The target is a PAAR domain-containing protein from Betaproteobacteria.

Target sequence: MSLPIAVLGDRTDHGGRIITGSTTHTIGGKPVARLHDLVECPRCYPDGRPHGVNRIIEAHPTLTVGGRRVALHGHRTECGCLLVGSTVARVG

Starting nanobody, numbered sequentially rather than by an antibody scheme: QVQLVETGGGLVQPGGSLRLSCTASGFDFSLYSMNWVRQAPGKGLEWLSSILSFENRATYADSVKGRFTISRDNAKNTLYLQMNSLQPDDTAVYFCARDDPHLGPGTLGYWGQGTQVTVSS

Every structure here, and every gain, loss or lack of change in binding, is a computational estimate rather than a measurement.

Trial 1 makes Y32F+L52N in the starting nanobody, the first parent, and predicted affinity falls sharply. In the parent, Y32 of the CDR1 loop rests against the target's L38 and V53, while L52 of CDR2 lies against its E40 and P42. The variant cannot be placed reliably, so its new contacts are unknown. Phenylalanine keeps the ring, whereas asparagine replaces a hydrophobic side chain with a polar one, making L52N the likelier culprit.

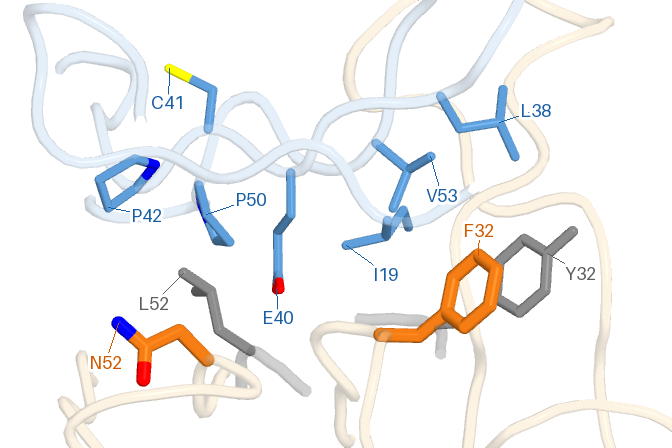
Y32F+L52N near target L38, E40, P42 and V53, with old side chains in gray, new ones in orange and target residues in blue. In every panel, a dashed line is a polar contact in that particular model; some don't hold up in repeat predictions, and the text doesn't count them.

Trial 2, G106Y, is computed to be highly unfavorable. The backbone of this CDR3 glycine hydrogen-bonds to target R49 and to the backbone of target H51. No dependable binding mode emerges with tyrosine. Having no side chain probably lets the loop come close enough to make those bonds.

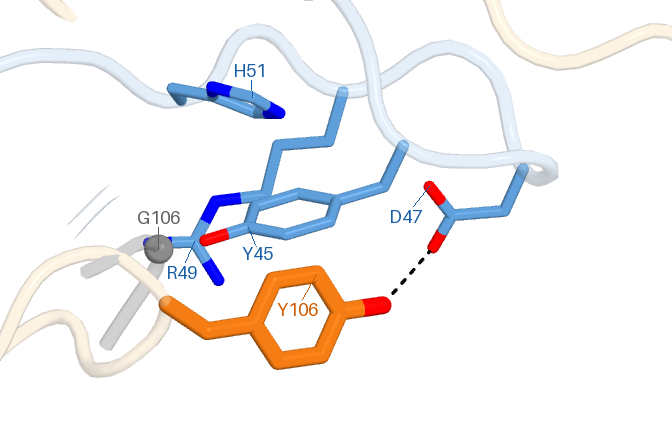
G106Y beside target Y45, D47, R49 and H51.

With L52Q alone, trial 3 gives a much poorer predicted binder. Leucine's contact with target E40 and P42 gives way to an uncertain fit. A proline ring and the carbon stem of a glutamate offer a nonpolar surface, which glutamine's amide may cover poorly.

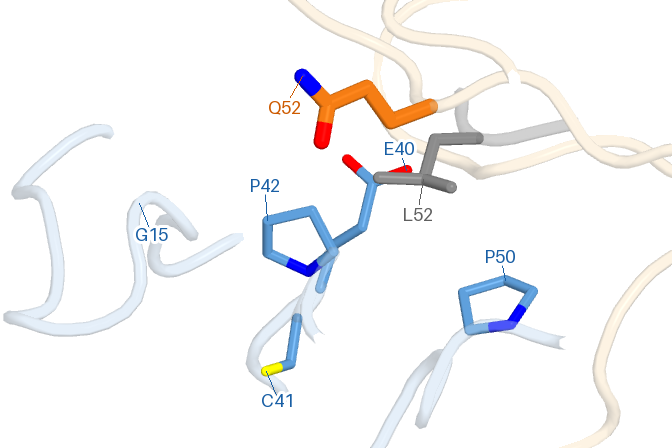
L52Q with target E40, C41, P42 and P50.

Trial 4 combines L31I+S50Y, and predicted binding is weaker. The parent's L31 in CDR1 only grazes target I19 and V53, and its S50 in CDR2 sits against target P50. Neither replacement can be located with confidence. Tyrosine could crowd a space that suits serine, though this trial cannot separate the mutations.

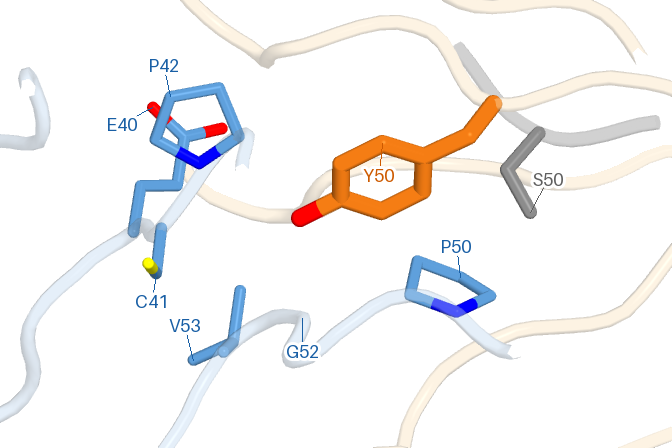
S50Y among target E40, P42, P50 and V53.

D99E, in trial 5, is expected to hurt considerably. In CDR3, D99 leans on target V53 and hydrogen-bonds to its backbone. Glutamate keeps the charge, yet the modelled complex becomes unreliable. Hydrogen bonds depend on distance and angle, so one extra methylene may be enough to misplace the carboxylate.

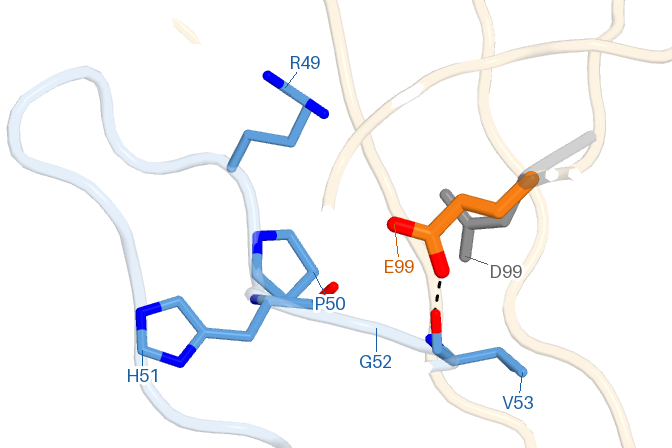
D99E alongside the target stretch from R49 to V53.

Trial 6 introduces S53P, and predicted affinity drops steeply. This CDR2 serine hydrogen-bonds to target E40 through both backbone and side chain. Proline has neither an amide hydrogen nor a hydroxyl to donate, which plausibly explains why the variant finds no convincing position.

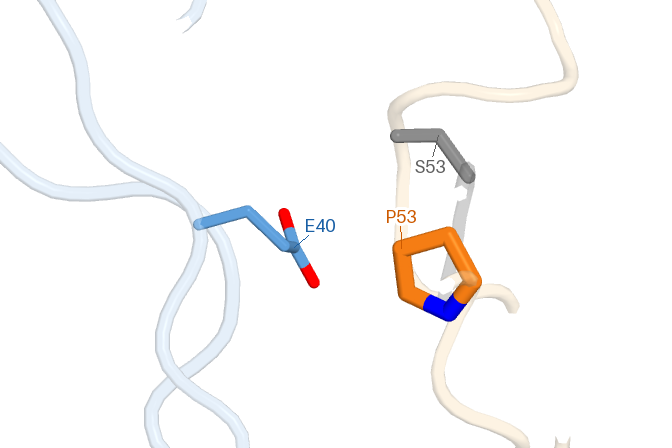
S53P facing target E40.

In trial 7, S33I+P101R makes predicted binding much weaker. The parent's S33 in CDR1 also holds target E40 by backbone and side-chain hydrogen bonds, and P101 in CDR3 lies on target L38 and V53. The new contacts are unresolved. Isoleucine removes a hydroxyl and arginine brings a long, charged chain to a hydrophobic patch, so either could be responsible.

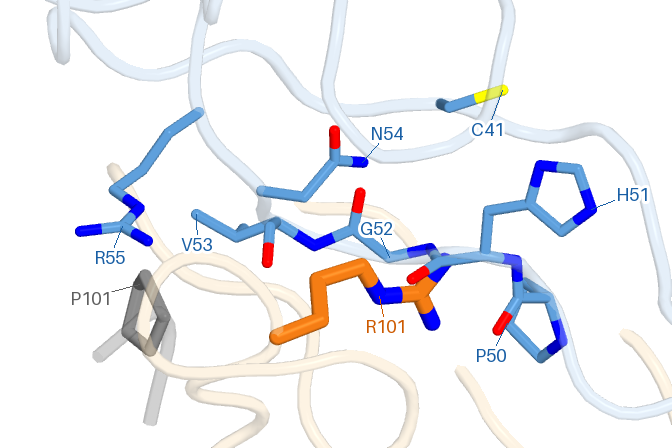
P101R, overlaid on the parent's pose, near target V53, N54 and R55.

Trial 8 tests L52H+D99F, a far poorer predicted binder. Histidine puts a polar ring where leucine meets target E40 and P42, and phenylalanine cannot reproduce the aspartate side chain's bond to the target V53 backbone. Without a trustworthy model of the complex, both remain plausible causes.

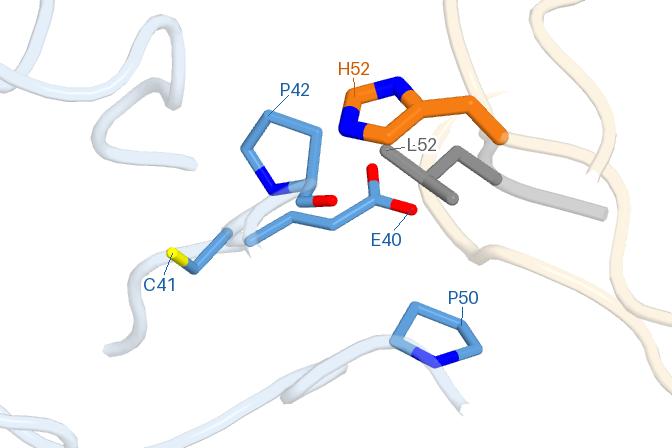
L52H next to target E40, C41, P42 and P50.

The pair in trial 9, S53N+G106Q, is computed to be strongly unfavorable. It alters the serine bonded to target E40 and the glycine bonded to target R49 and H51, leaving the binding geometry in doubt. Both new side chains can form hydrogen bonds, but their added size may matter more at one or both sites.

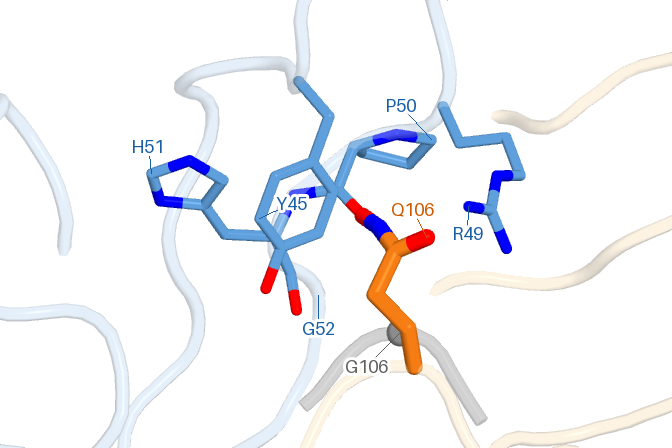
G106Q near target Y45, R49, P50 and H51.

Predicted affinity falls with S53V in trial 10. Valine retains a backbone amide hydrogen but lacks the hydroxyl that serine offers target E40. That could explain a milder loss than with proline, although the placement is too uncertain to show that the backbone bond survives.

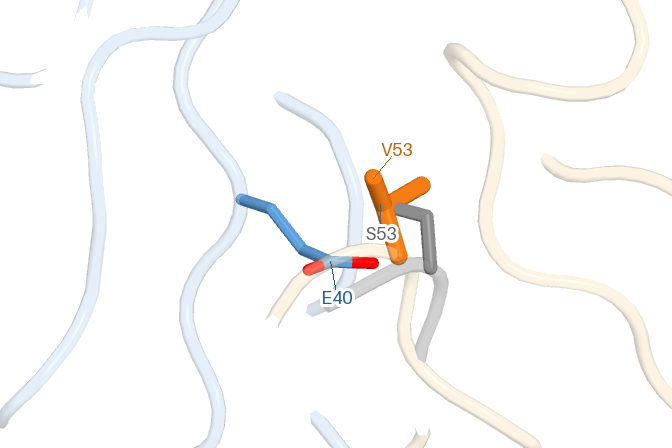
S53V beside target E40.

Trial 11 makes L52Y, which is expected to hurt badly. No reliable arrangement replaces leucine's fit against target E40 and P42. Tyrosine has ample nonpolar surface, so this result and L52Q together suggest that the site selects for shape as well as hydrophobicity.

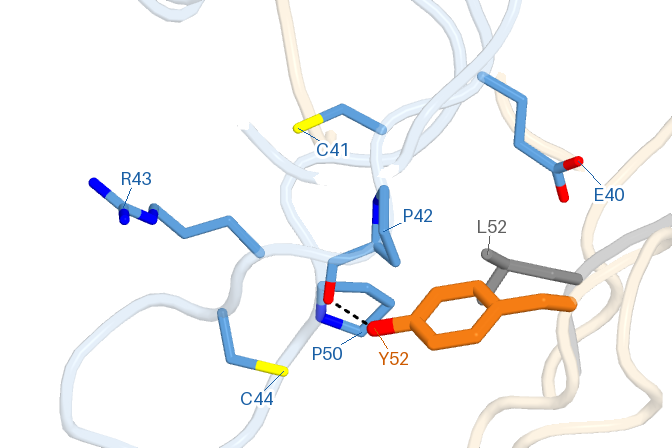
L52Y among target E40, P42, C44 and P50.

For E55L+T59Q, trial 12, predicted binding is far weaker. Both residues belong to CDR2: E55 just brushes target R11, while T59 touches target C44 and hydrogen-bonds to the backbone of target G48. The variant's contacts cannot be established. Leucine may forfeit an attraction to the arginine, or glutamine may overshoot threonine's bonding partner.

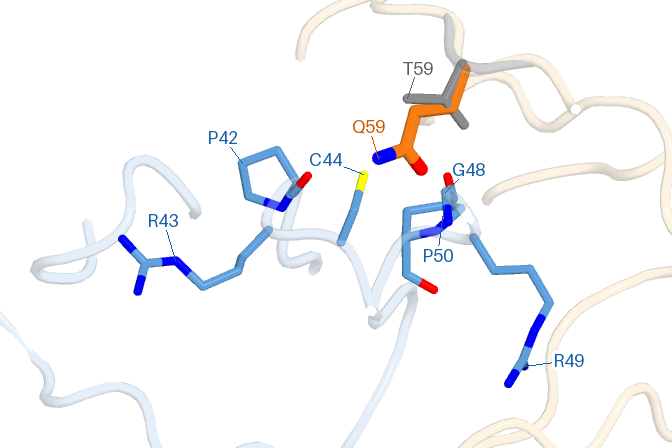
T59Q, superimposed on the parent's pose, with target C44, G48 and R49.

Trial 13 pairs S33H+D99F, and predicted affinity plunges. Rings replace the short side chains that hydrogen-bond to target E40 and the target V53 backbone, and no credible complex results. Lost bonds and crowding are reasonable explanations, but neither mutation is tested alone here.

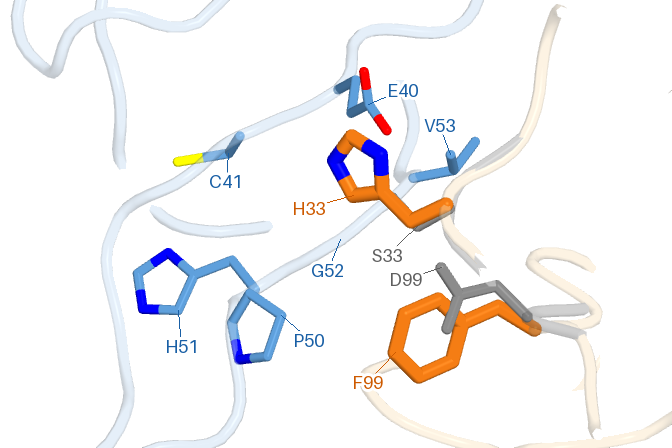
S33H+D99F, laid onto the parent's pose, near target E40, H51 and V53.

P101Y makes trial 14 a poorer predicted binder. Proline provides a compact contact with target L38 and V53, whereas tyrosine's position is unclear. The larger ring may fit less well, and removing proline's backbone constraint may loosen CDR3.

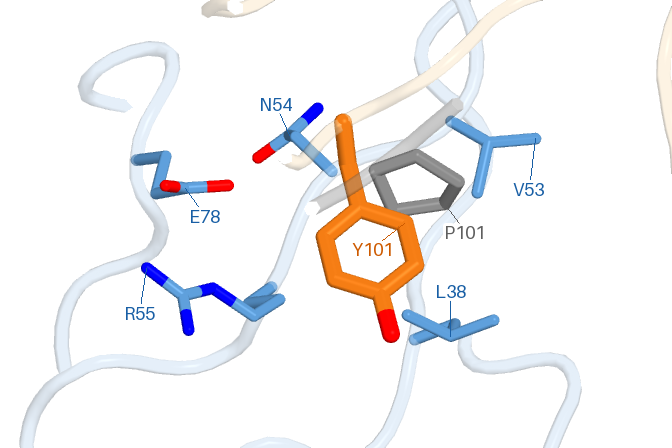
P101Y with target L38, V53, N54, R55 and E78.

Trial 15, L52M+G106S, is computed to be very unfavorable. The parent's contacts with target E40 and P42, and with target R49 and H51, have no dependable counterpart in the variant. Methionine stays hydrophobic and serine is small, so at least one of these positions seems to resist even a conservative change.

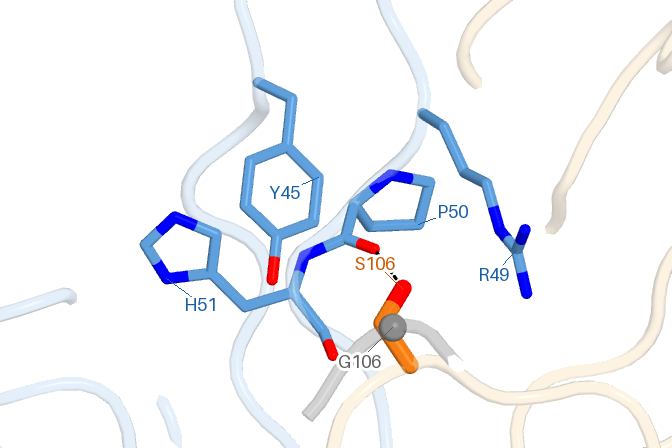
G106S beside target Y45, R49, P50 and H51.

Trial 16 makes Y32F+H102A, and predicted affinity rises sharply, so this variant becomes the parent. F32 rests on target L38 and V53 just as tyrosine does, and A102 in CDR3, like histidine, only skims target R55. Elsewhere, the binder's T59 loses its contact with target C44. These contacts do not explain the gain. Dropping a hydroxyl may suit the hydrophobic patch, or alanine may ease the loop's fit near the arginine, but the credit belongs to the pair. The result also strengthens the suspicion against L52N in trial 1.

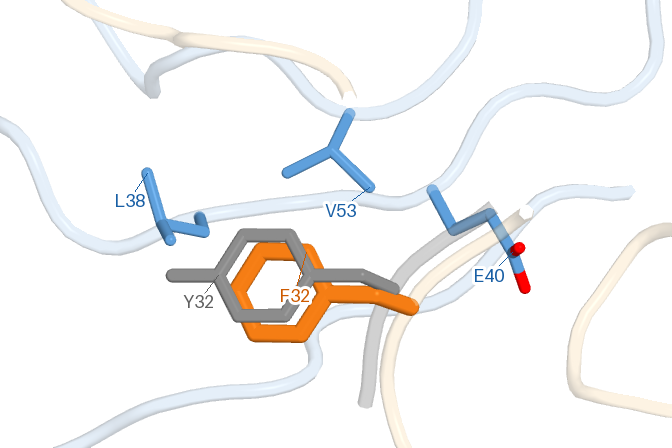
Y32F next to target L38, E40 and V53.

Against this new parent, L52Y+P101L in trial 17 is a much poorer predicted binder. The parent's L52 touches target E40, P42 and P50, and its P101 meets target L38, V53, N54 and R55. The variant has no well-defined placement. L52Y alone is already costly in trial 11 and could account for the loss, leaving the effect of P101L unknown.

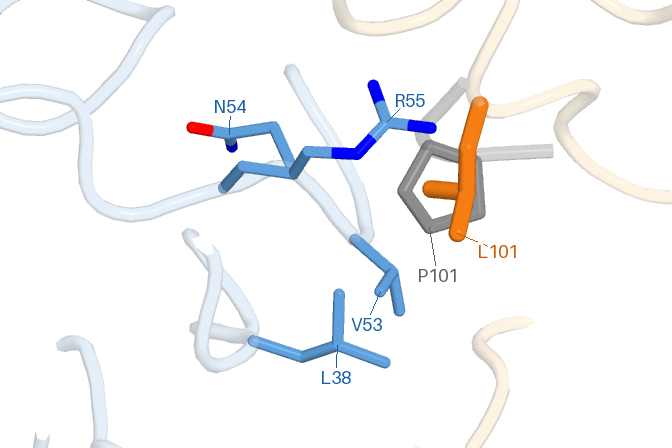
P101L among target L38, V53, N54 and R55.

Trial 18 tests L31I alone, which is expected to help and is carried forward. In the current parent, L31 lies against target I19, and isoleucine keeps that partner. Branching closer to the backbone may give a snugger fit or steady CDR1, though the contacts do not reveal why it is favored. This points to S50Y as the likely problem in trial 4, with the caveat that the parents differ.

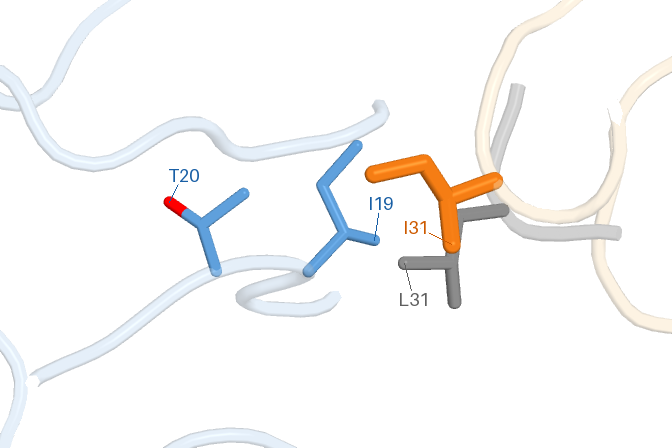
L31I beside target I19 and T20.

With I31T+F54N in trial 19, predicted binding is weaker, and the parent is kept. Threonine makes only glancing contact with target I19 and E40, where isoleucine sits firmly on I19. In CDR2, N54 preserves the backbone hydrogen bond to target E40 but loses phenylalanine's contact with target R17. Both mutations give up nonpolar surface, and either or both may contribute.

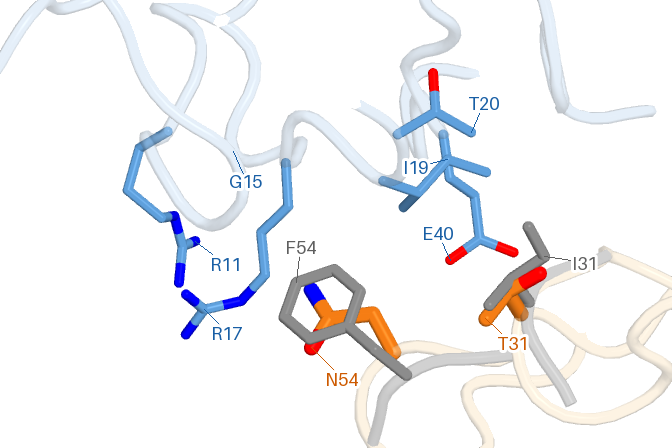
I31T+F54N near target R17, I19 and E40.

The best design overall is that of trial 18, carrying L31I+Y32F+H102A. It is a far better predicted binder than the start, and its interface is modelled with confidence.

Final sequence: QVQLVETGGGLVQPGGSLRLSCTASGFDFSIFSMNWVRQAPGKGLEWLSSILSFENRATYADSVKGRFTISRDNAKNTLYLQMNSLQPDDTAVYFCARDDPALGPGTLGYWGQGTQVTVSS

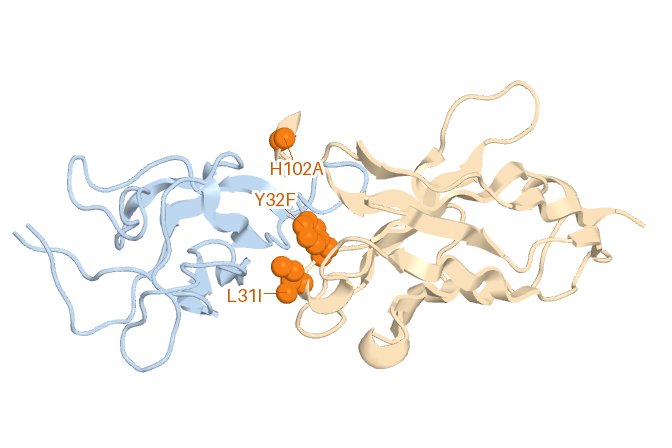
The whole final complex, with the target pale blue, the binder pale orange and the side chains changed by L31I+Y32F+H102A as orange spheres.

The predictions favor a binder that combines short hydrogen-bonding residues with closely fitted hydrophobic ones. S33 and S53, joined by the backbone of F54, hold target E40. D99 and T59 bond to the target backbone at V53 and G48, and G106 presents its own backbone to target R49 and H51. Around these, the favored side chains are isoleucine at 31 against target I19, phenylalanine at 32 and proline at 101 against target L38 and V53, leucine at 52 against target E40, P42 and P50, and an aromatic ring at 54 against target R17. Small residues appear to suit 50 and 102, although A102 is supported only together with F32. The binder's W47, R57 and P105 also contact the target, but their tolerance for change is untested.

The predictions argue against replacing L52, lengthening D99, adding bulk at 50, 101 or 106, and removing the serine hydroxyls that face target E40. The computed gains come from modest changes to the hydrophobic residues of CDR1, alongside a smaller residue at 102, with the hydrogen-bond network left intact.